Side-chain changes in a minibinder against YtrA

The target is YtrA, a helix-turn-helix transcriptional repressor from Verrucomicrobia bacterium ADurb.Bin122.

Target sequence: MPPLLSIDLHNGVPAYRQIMDQIKLQIATGLLPAGAELPSTRTLSAELALNPMTVSKAYGLLERDGILERRRGQTLTVRAVSDSEAQTGRTEPLRQHLAAAAALARQLDIPPAEALRIFKAALHEKPSA

Starting design, a 63-residue minibinder: MFRIVAFEDDGVLYEVDGERYRAVDDEESYLEFARRLSAATPDDEEFDRSMRALFEHFERLDQ

Co-folded model of the target and the binder:
């Protein structure tokens, strides 16, 4: 099954972060249910054309954060979470992306009102999720 | 045959078919490690375990 990940190497977000955020999003939306197995590091890195260390880093951090867990040796699977954890996890990836975007906006001297307009426009240019 | 020989302060010493190599914390070194590991084993679990060990060592040094 092909992965549902789409990595953009030119948007200022490290690739391992993009992998983590997209996996968290798929978990939050139910596309990756609890107990689902993740592809191997070899398979995913080949599919994404990324250094295997990048995928290994993303997987390792997701495991450390309790989002993924290992079963029967080294197979990574989605850990089941409580309803409270699921609600918090739903918004946390967005918050993390916005923190990075805010830092960029400050570096470019973009006023907060303009940054908000850019984000609002971005929300309306894509199909709602 | 692949094995990790030692975790050093700024590198990881590993062995492939009796020859020793050293991985450092940079992208080229990670690609060479992965290439040699892939050539040494068809087992995805061994690959993943070894890549994870490399990541965890260098992540520990960054902490």
């Amino acid at each position: 099954m092909p992965p549902l990940l789409s990595i953009d190497l030119h948007n200022g977000v490290p690739a391992y972060r993009q992998i983590m955020d997209q996996i968290k999003l798929q978990i939050a939306t139910g596309l990756l249910p609890a107990g689902a197995e993740l592809p191997s590091t070899r398979t995913l890195s080949a599919e994404l054309a990324l250094n295997p260390m990048t995928v290994s880093k993303a997987y390792g951090l997701l495991e450390r954060d309790g989002i993924l867990e290992r079963r029967r040796g080294q197979t990574l699977t989605v850990r089941a979470v409580s309803d409270s954890e699921a609600q918090t996890g739903r918004t946390e990836p967005l918050r993390q992306h916005l923190a990075a975007a805010a830092a960029l906006a400050r570096q470019l001297d973009i006023p907060p009102a303009e940054a908000l307009r850019i984000f609002k426009a971005a929300l309306h240019e894509k199909p709602s999720a | 045959m692949f094995r990790i020989v030692a975790f050093e302060d700024d590198g990881v010493l590993y062995e492939v078919d009796g020859e020793r190599y050293r991985a450092v914390d940079d992208e080229e070194s990670y690609l060479e490690f992965a290439r040699r590991l892939s050539a040494a084993t068809p087992d995805d679990e061994e690959f993943d375990r070894s890549m994870r060990a490399l990541f965890e060592h260098f992540e520990r040094l960054d902490q």

The site on YtrA is largely helical. Its helices supply T41, R42 and T43, along with P52, M53, S56, K57, G60, L61, E63 and R64. Strand residues R70, R72 and T75 and loop residues S40, N51, G73 and Q74 complete a surface that mixes nonpolar side chains with polar and positively charged ones. The structures and binding effects described here come from a structure prediction model, so they are presumably sensible estimates, but none has been measured.

Step 1. S38Y, in the binder's first helix, is predicted to diminish binding. A small hydroxyl side chain gives way to a bulky aromatic one. Neither the starting design nor this variant can be placed reliably on the target, so contacts cannot explain the difference. The starting design stays.

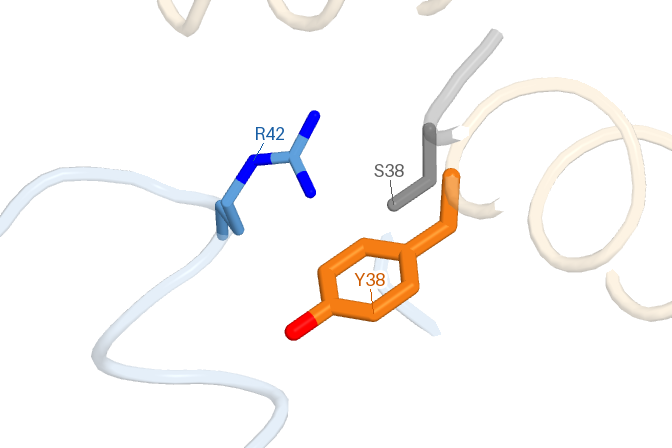
Binder change S38Y near target R42, with the old side chain in gray, the new one in orange and the target residue in blue. Each close-up shows one of several predicted models, with close polar atoms joined by dashes; the text counts only contacts that most of the models share.

Step 2. For L54G, in the binder's second helix, the predicted effect is negative. The binder's position on the target remains uncertain. Glycine removes a nonpolar side chain and tends to destabilize helices, and either could account for the loss. L54 is retained.

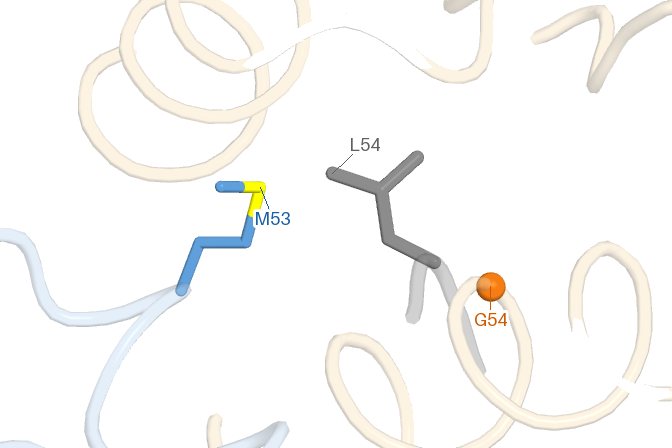
Binder change L54G, shown with target M53.

Step 3. P42A, in the loop between the binder's helices, is expected to enhance affinity. The binder now takes up a well-defined position, with its A42 just brushing target R42. So light a contact is unlikely to explain the gain. More plausibly, removing proline's rigid ring lets the loop adopt a shape that suits the site. This becomes the best design so far.

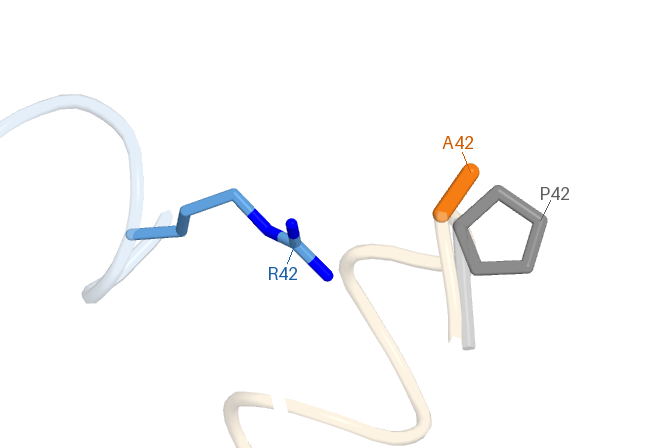
Binder change P42A beside target R42.

Step 4. Y30F, in the first helix, is expected to reduce affinity. Binder Y30 rests against target M53, whereas the phenylalanine variant has no dependable placement. The ring survives and only the hydroxyl is lost, which suggests that a polar group matters here even beside a nonpolar partner. The change is dropped.

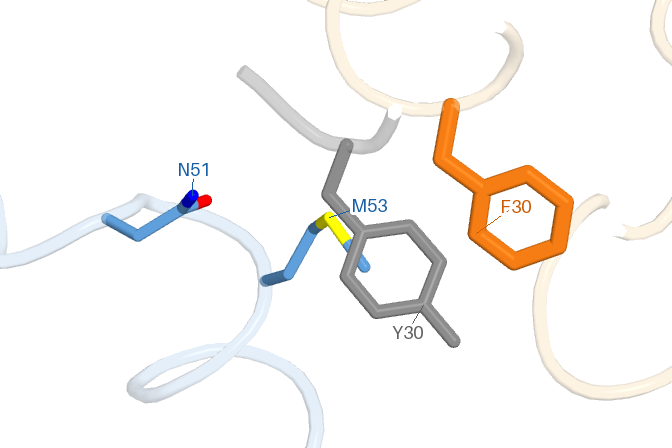
Binder change Y30F with target N51 and M53.

Step 5. D48H, in the second helix, is predicted to diminish binding sharply. Binder D48 nestles against target S40 and T41 and hydrogen-bonds to the backbone of target T41 and R42. With histidine, the arrangement of the complex becomes uncertain. A carboxylate is well suited to the exposed backbone NH groups at the start of a helix, and a larger, mostly neutral ring probably cannot take its place. D48 stays.

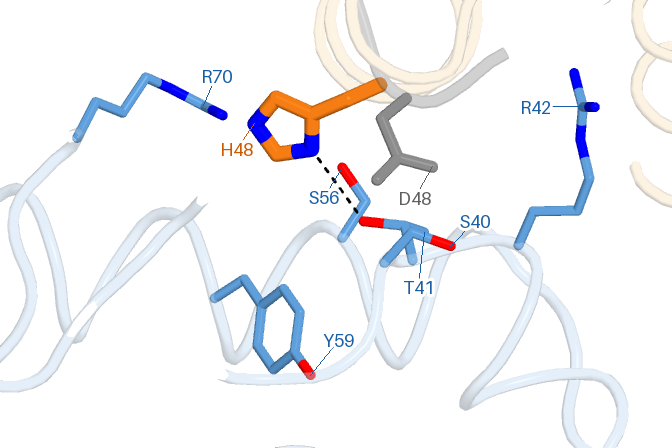
Binder change D48H among target S40, T41, R42, S56, Y59 and R70.

Step 6. F55L, in the second helix, leaves predicted binding about the same. Binder F55 lies against target M53, K57 and L61, while leucine meets M53, S56 and K57. Elsewhere, binder D48 gains a salt bridge to target R70 but loses its close fit with target S40 and T41 and its hydrogen bond to the T41 backbone. These gains and losses may cancel, and the change is not carried forward.

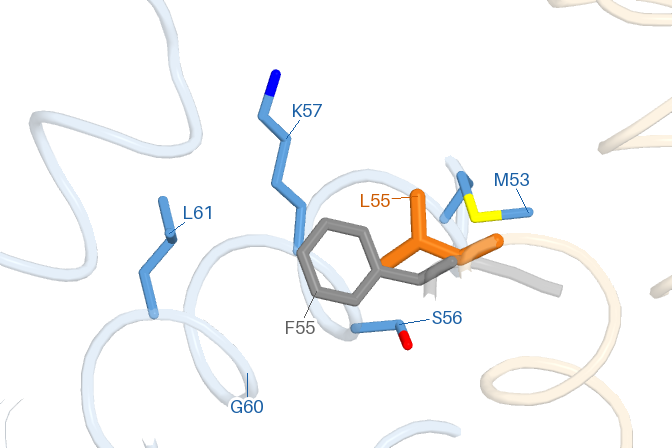
Binder change F55L with target M53, S56, K57, G60 and L61.

Step 7. The predicted effect of D48N is strongly negative. Where aspartate engages target S40, T41 and R42, asparagine leaves the binder without a reliable position. The two side chains are nearly the same size, so the comparison points to the charged carboxylate as the important feature. The best design so far keeps D48.

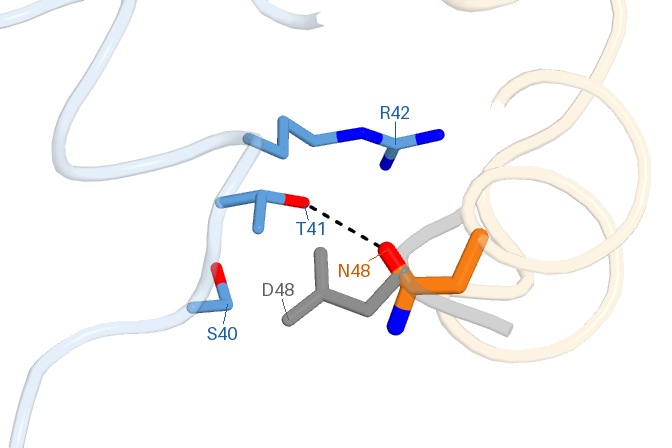
Binder change D48N next to target S40, T41 and R42.

Step 8. Y30M is expected to reduce affinity greatly. The tyrosine that leans on target M53 becomes a flexible, nonpolar chain, and the complex is no longer well defined. Methionine fares worse than phenylalanine, suggesting that a flat ring contributes here as well as a polar group. The change is discarded.

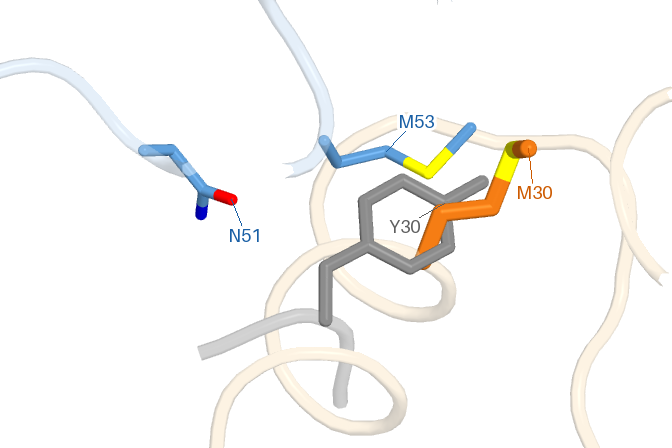
Binder change Y30M with target N51 and M53.

Step 9. R49I, in the second helix, is predicted to diminish binding. Binder R49 only grazes target Q74, yet the isoleucine variant cannot be placed with confidence. That faint contact explains little, although a beta-branched, nonpolar residue may be a poor fit for this part of the helix. R49 remains.

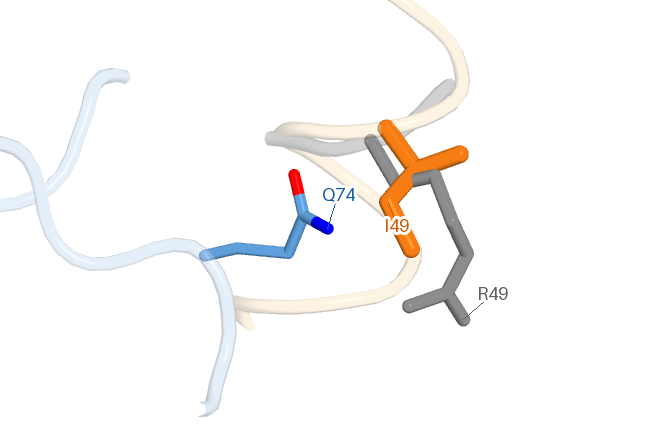
Binder change R49I near target Q74.

Step 10. With D48E, the predicted effect is negative. Glutamate keeps the charge but adds a methylene group, and the binder loses its clear placement against target S40, T41 and R42. The penalty is smaller than for histidine or asparagine. A reasonable reading is that charge helps, while aspartate's shorter reach is also needed to meet the target backbone. D48 is kept.

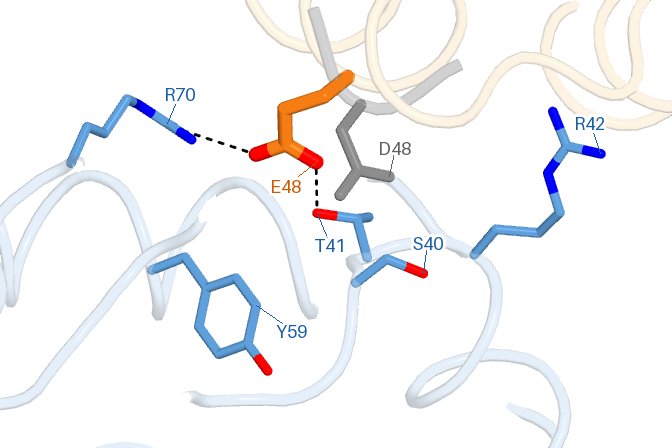
Binder change D48E among target S40, T41, R42, Y59 and R70.

Step 11. S29G, in the first helix, is expected to reduce affinity. Binder S29 has no consistent contact with the target, but with glycine the binding arrangement becomes uncertain. The cause may be indirect, such as a loosening of the helix that carries neighboring Y30. Serine stays.

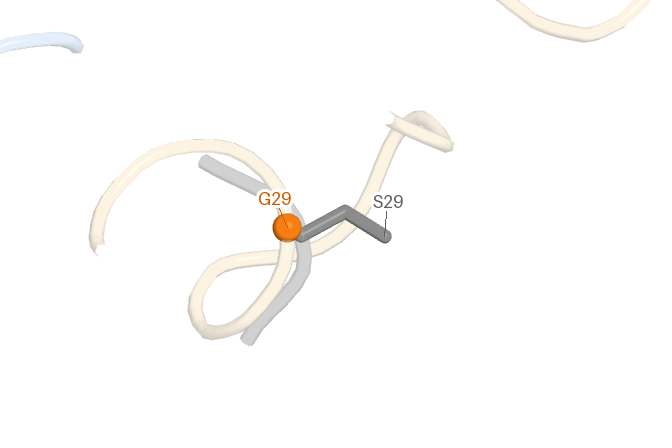
Binder change S29G, with no target residue near enough to draw.

Step 12. E59D, in the second helix, is predicted to boost binding. Both glutamate and aspartate form a salt bridge with target R64, so the type of contact does not explain the gain. The shorter side chain may give up less freedom in making the same pairing. E59D joins P42A in the best design so far.

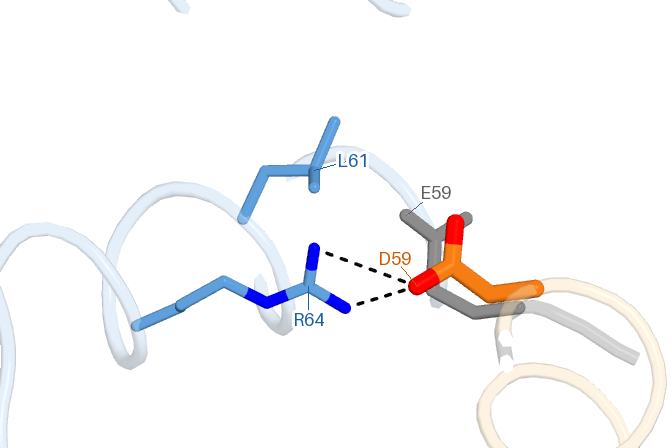
Binder change E59D with target L61 and R64.

Step 13. For V16A, in the binder's second strand, the predicted effect is positive. Neither valine nor alanine makes lasting contact with the target, so the interface offers no explanation. A subtle adjustment within the binder's own fold is possible. The change is carried forward.

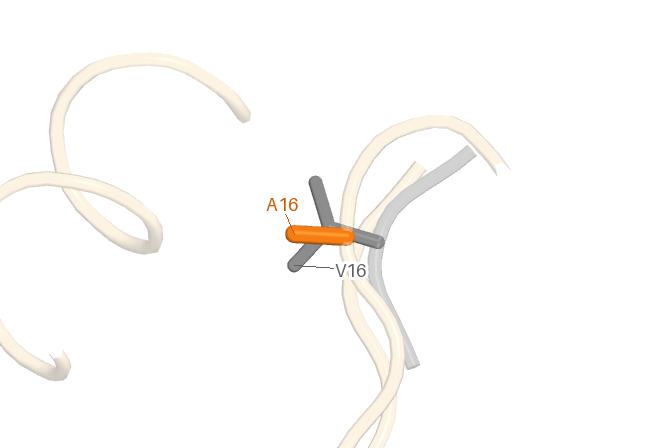
Binder change V16A, with no target residue close enough to show.

Step 14. A42F, in the binder's loop, is predicted to diminish binding. Phenylalanine, like alanine, only skims target R42. Binder F55 gains contact with target S56, but binder S38 loses its hydrogen bond to target R42, and binder D48 loses its bond to that residue's backbone. Together with step 3, this suggests that the loop works best with a small, unconstrained residue here. A42 is retained.

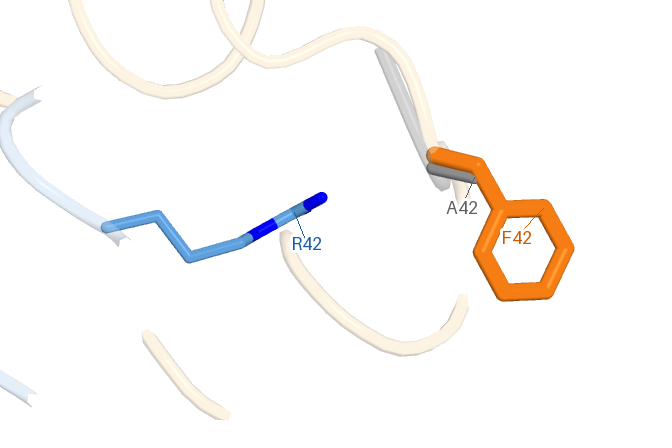
Binder change A42F beside target R42.

Step 15. T41V, in the same binder loop, is expected to enhance affinity. Valine is shaped like threonine, with a methyl in place of the hydroxyl. Either residue hydrogen-bonds to target R42 through its backbone, and now the backbone of binder A42 does so too. The new side chain probably helps indirectly, by settling the loop around the arginine. The best design so far takes on T41V.

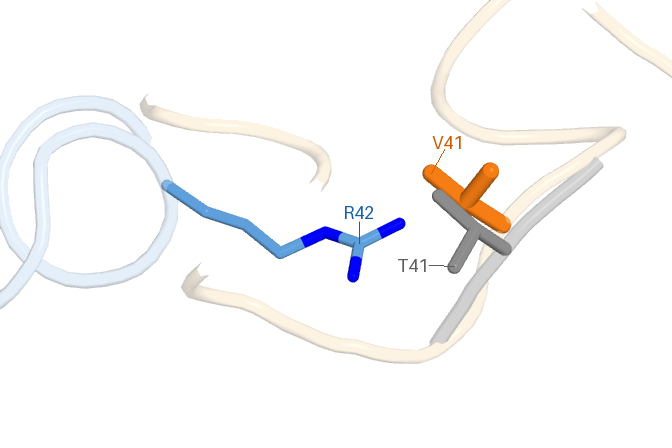
Binder change T41V, shown with target R42.

Step 16. Y30H is predicted to boost binding. Histidine sits against target M53 as tyrosine does, and binder F55 gains contact with target S56. Histidine and tyrosine both combine a flat ring with a hydrogen-bonding group, a pairing that phenylalanine and methionine lack. The smaller histidine may also let the helices seat more closely. The change is kept.

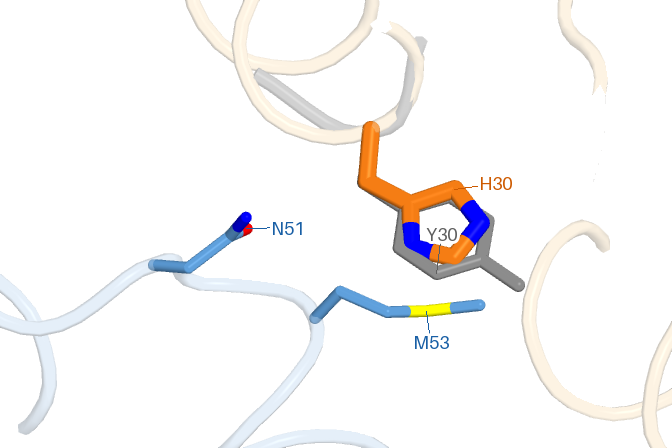
Binder change Y30H with target N51 and M53.

Step 17. The predicted effect of D43S, in the binder's loop, is neutral. Aspartate and serine each make only marginal contact with target R42. The negative charge apparently adds little, a reminder that lying near an arginine does not guarantee a useful salt bridge. The best design so far keeps D43.

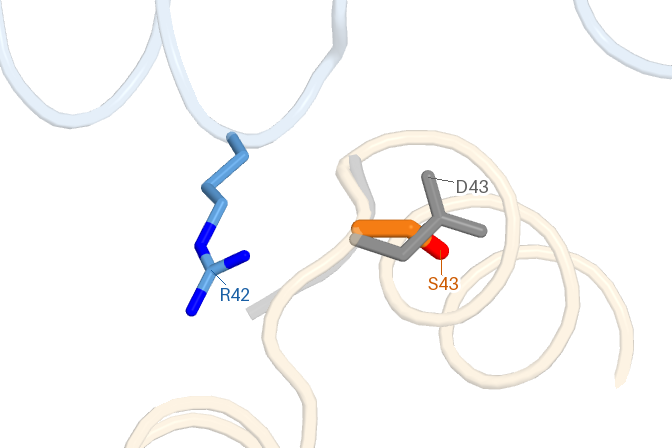
Binder change D43S near target R42.

Step 18. D62R, at the end of the second helix, is expected to leave affinity essentially unchanged. Neither side chain engages the target consistently. Binder R52 gains contact with target G60 and a hydrogen bond from its own backbone to target S56. Meanwhile, it loses its close fit with target R70, as binder F55 does with S56. The exchange seems to balance out, and D62 stays.

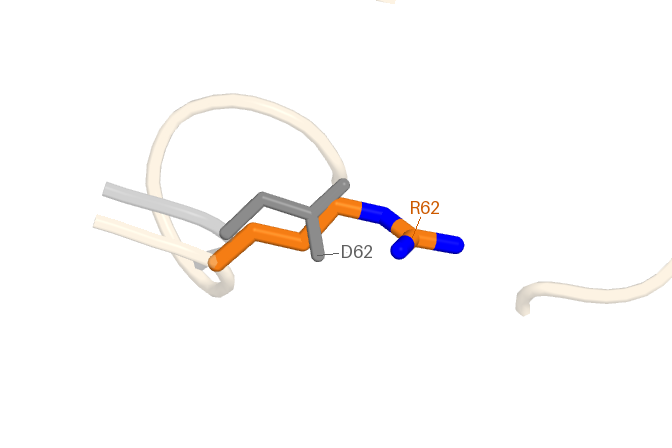
Binder change D62R, with no target residue within drawing range.

The best design overall is the one from step 16, carrying V16A/Y30H/T41V/P42A/E59D. It is predicted to bind far better than the starting design, and its interface is modelled with confidence.

Final sequence: MFRIVAFEDDGVLYEADGERYRAVDDEESHLEFARRLSAAVADDEEFDRSMRALFEHFDRLDQ

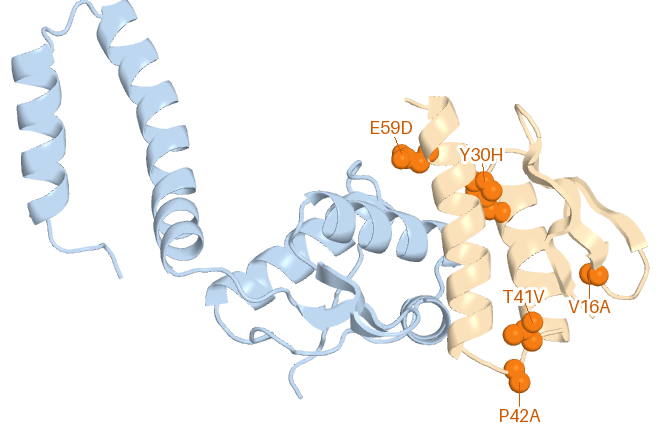
The whole final complex, with the target in pale blue, the binder in pale orange and the side chains of V16A/Y30H/T41V/P42A/E59D as orange spheres.

The predictions favor a binder that closely matches the polar groups of target S40, T41 and R42. Aspartate at binder position 48 is the clearest preference, apparently for both its charge and its length. Target R42 also forms hydrogen bonds with binder S38 and the backbone of binder V41 and A42, and a salt bridge with binder D44. In that loop, valine is favored at 41 and alanine at 42.

Around target P52 and M53, the modelled interface is mostly nonpolar. Binder A34, F47 and M51 cover P52, while binder H30, M51, L54 and F55 surround M53. Position 30 favors a polar ring, with histidine the best of those tried, and position 55 accepts phenylalanine or leucine. Salt bridges join binder R52 to target E63 and binder D59 to target R64, with aspartate preferred to glutamate at 59.

On the binder, the predictions argue against replacing D48, even with a close relative, and against nonpolar side chains at 30, proline or a bulky ring at 42, isoleucine at 49 and glycine at helical position 29. Tyrosine at 38 and glycine at 54 are also disfavored, though both are tested only on a design whose placement is uncertain.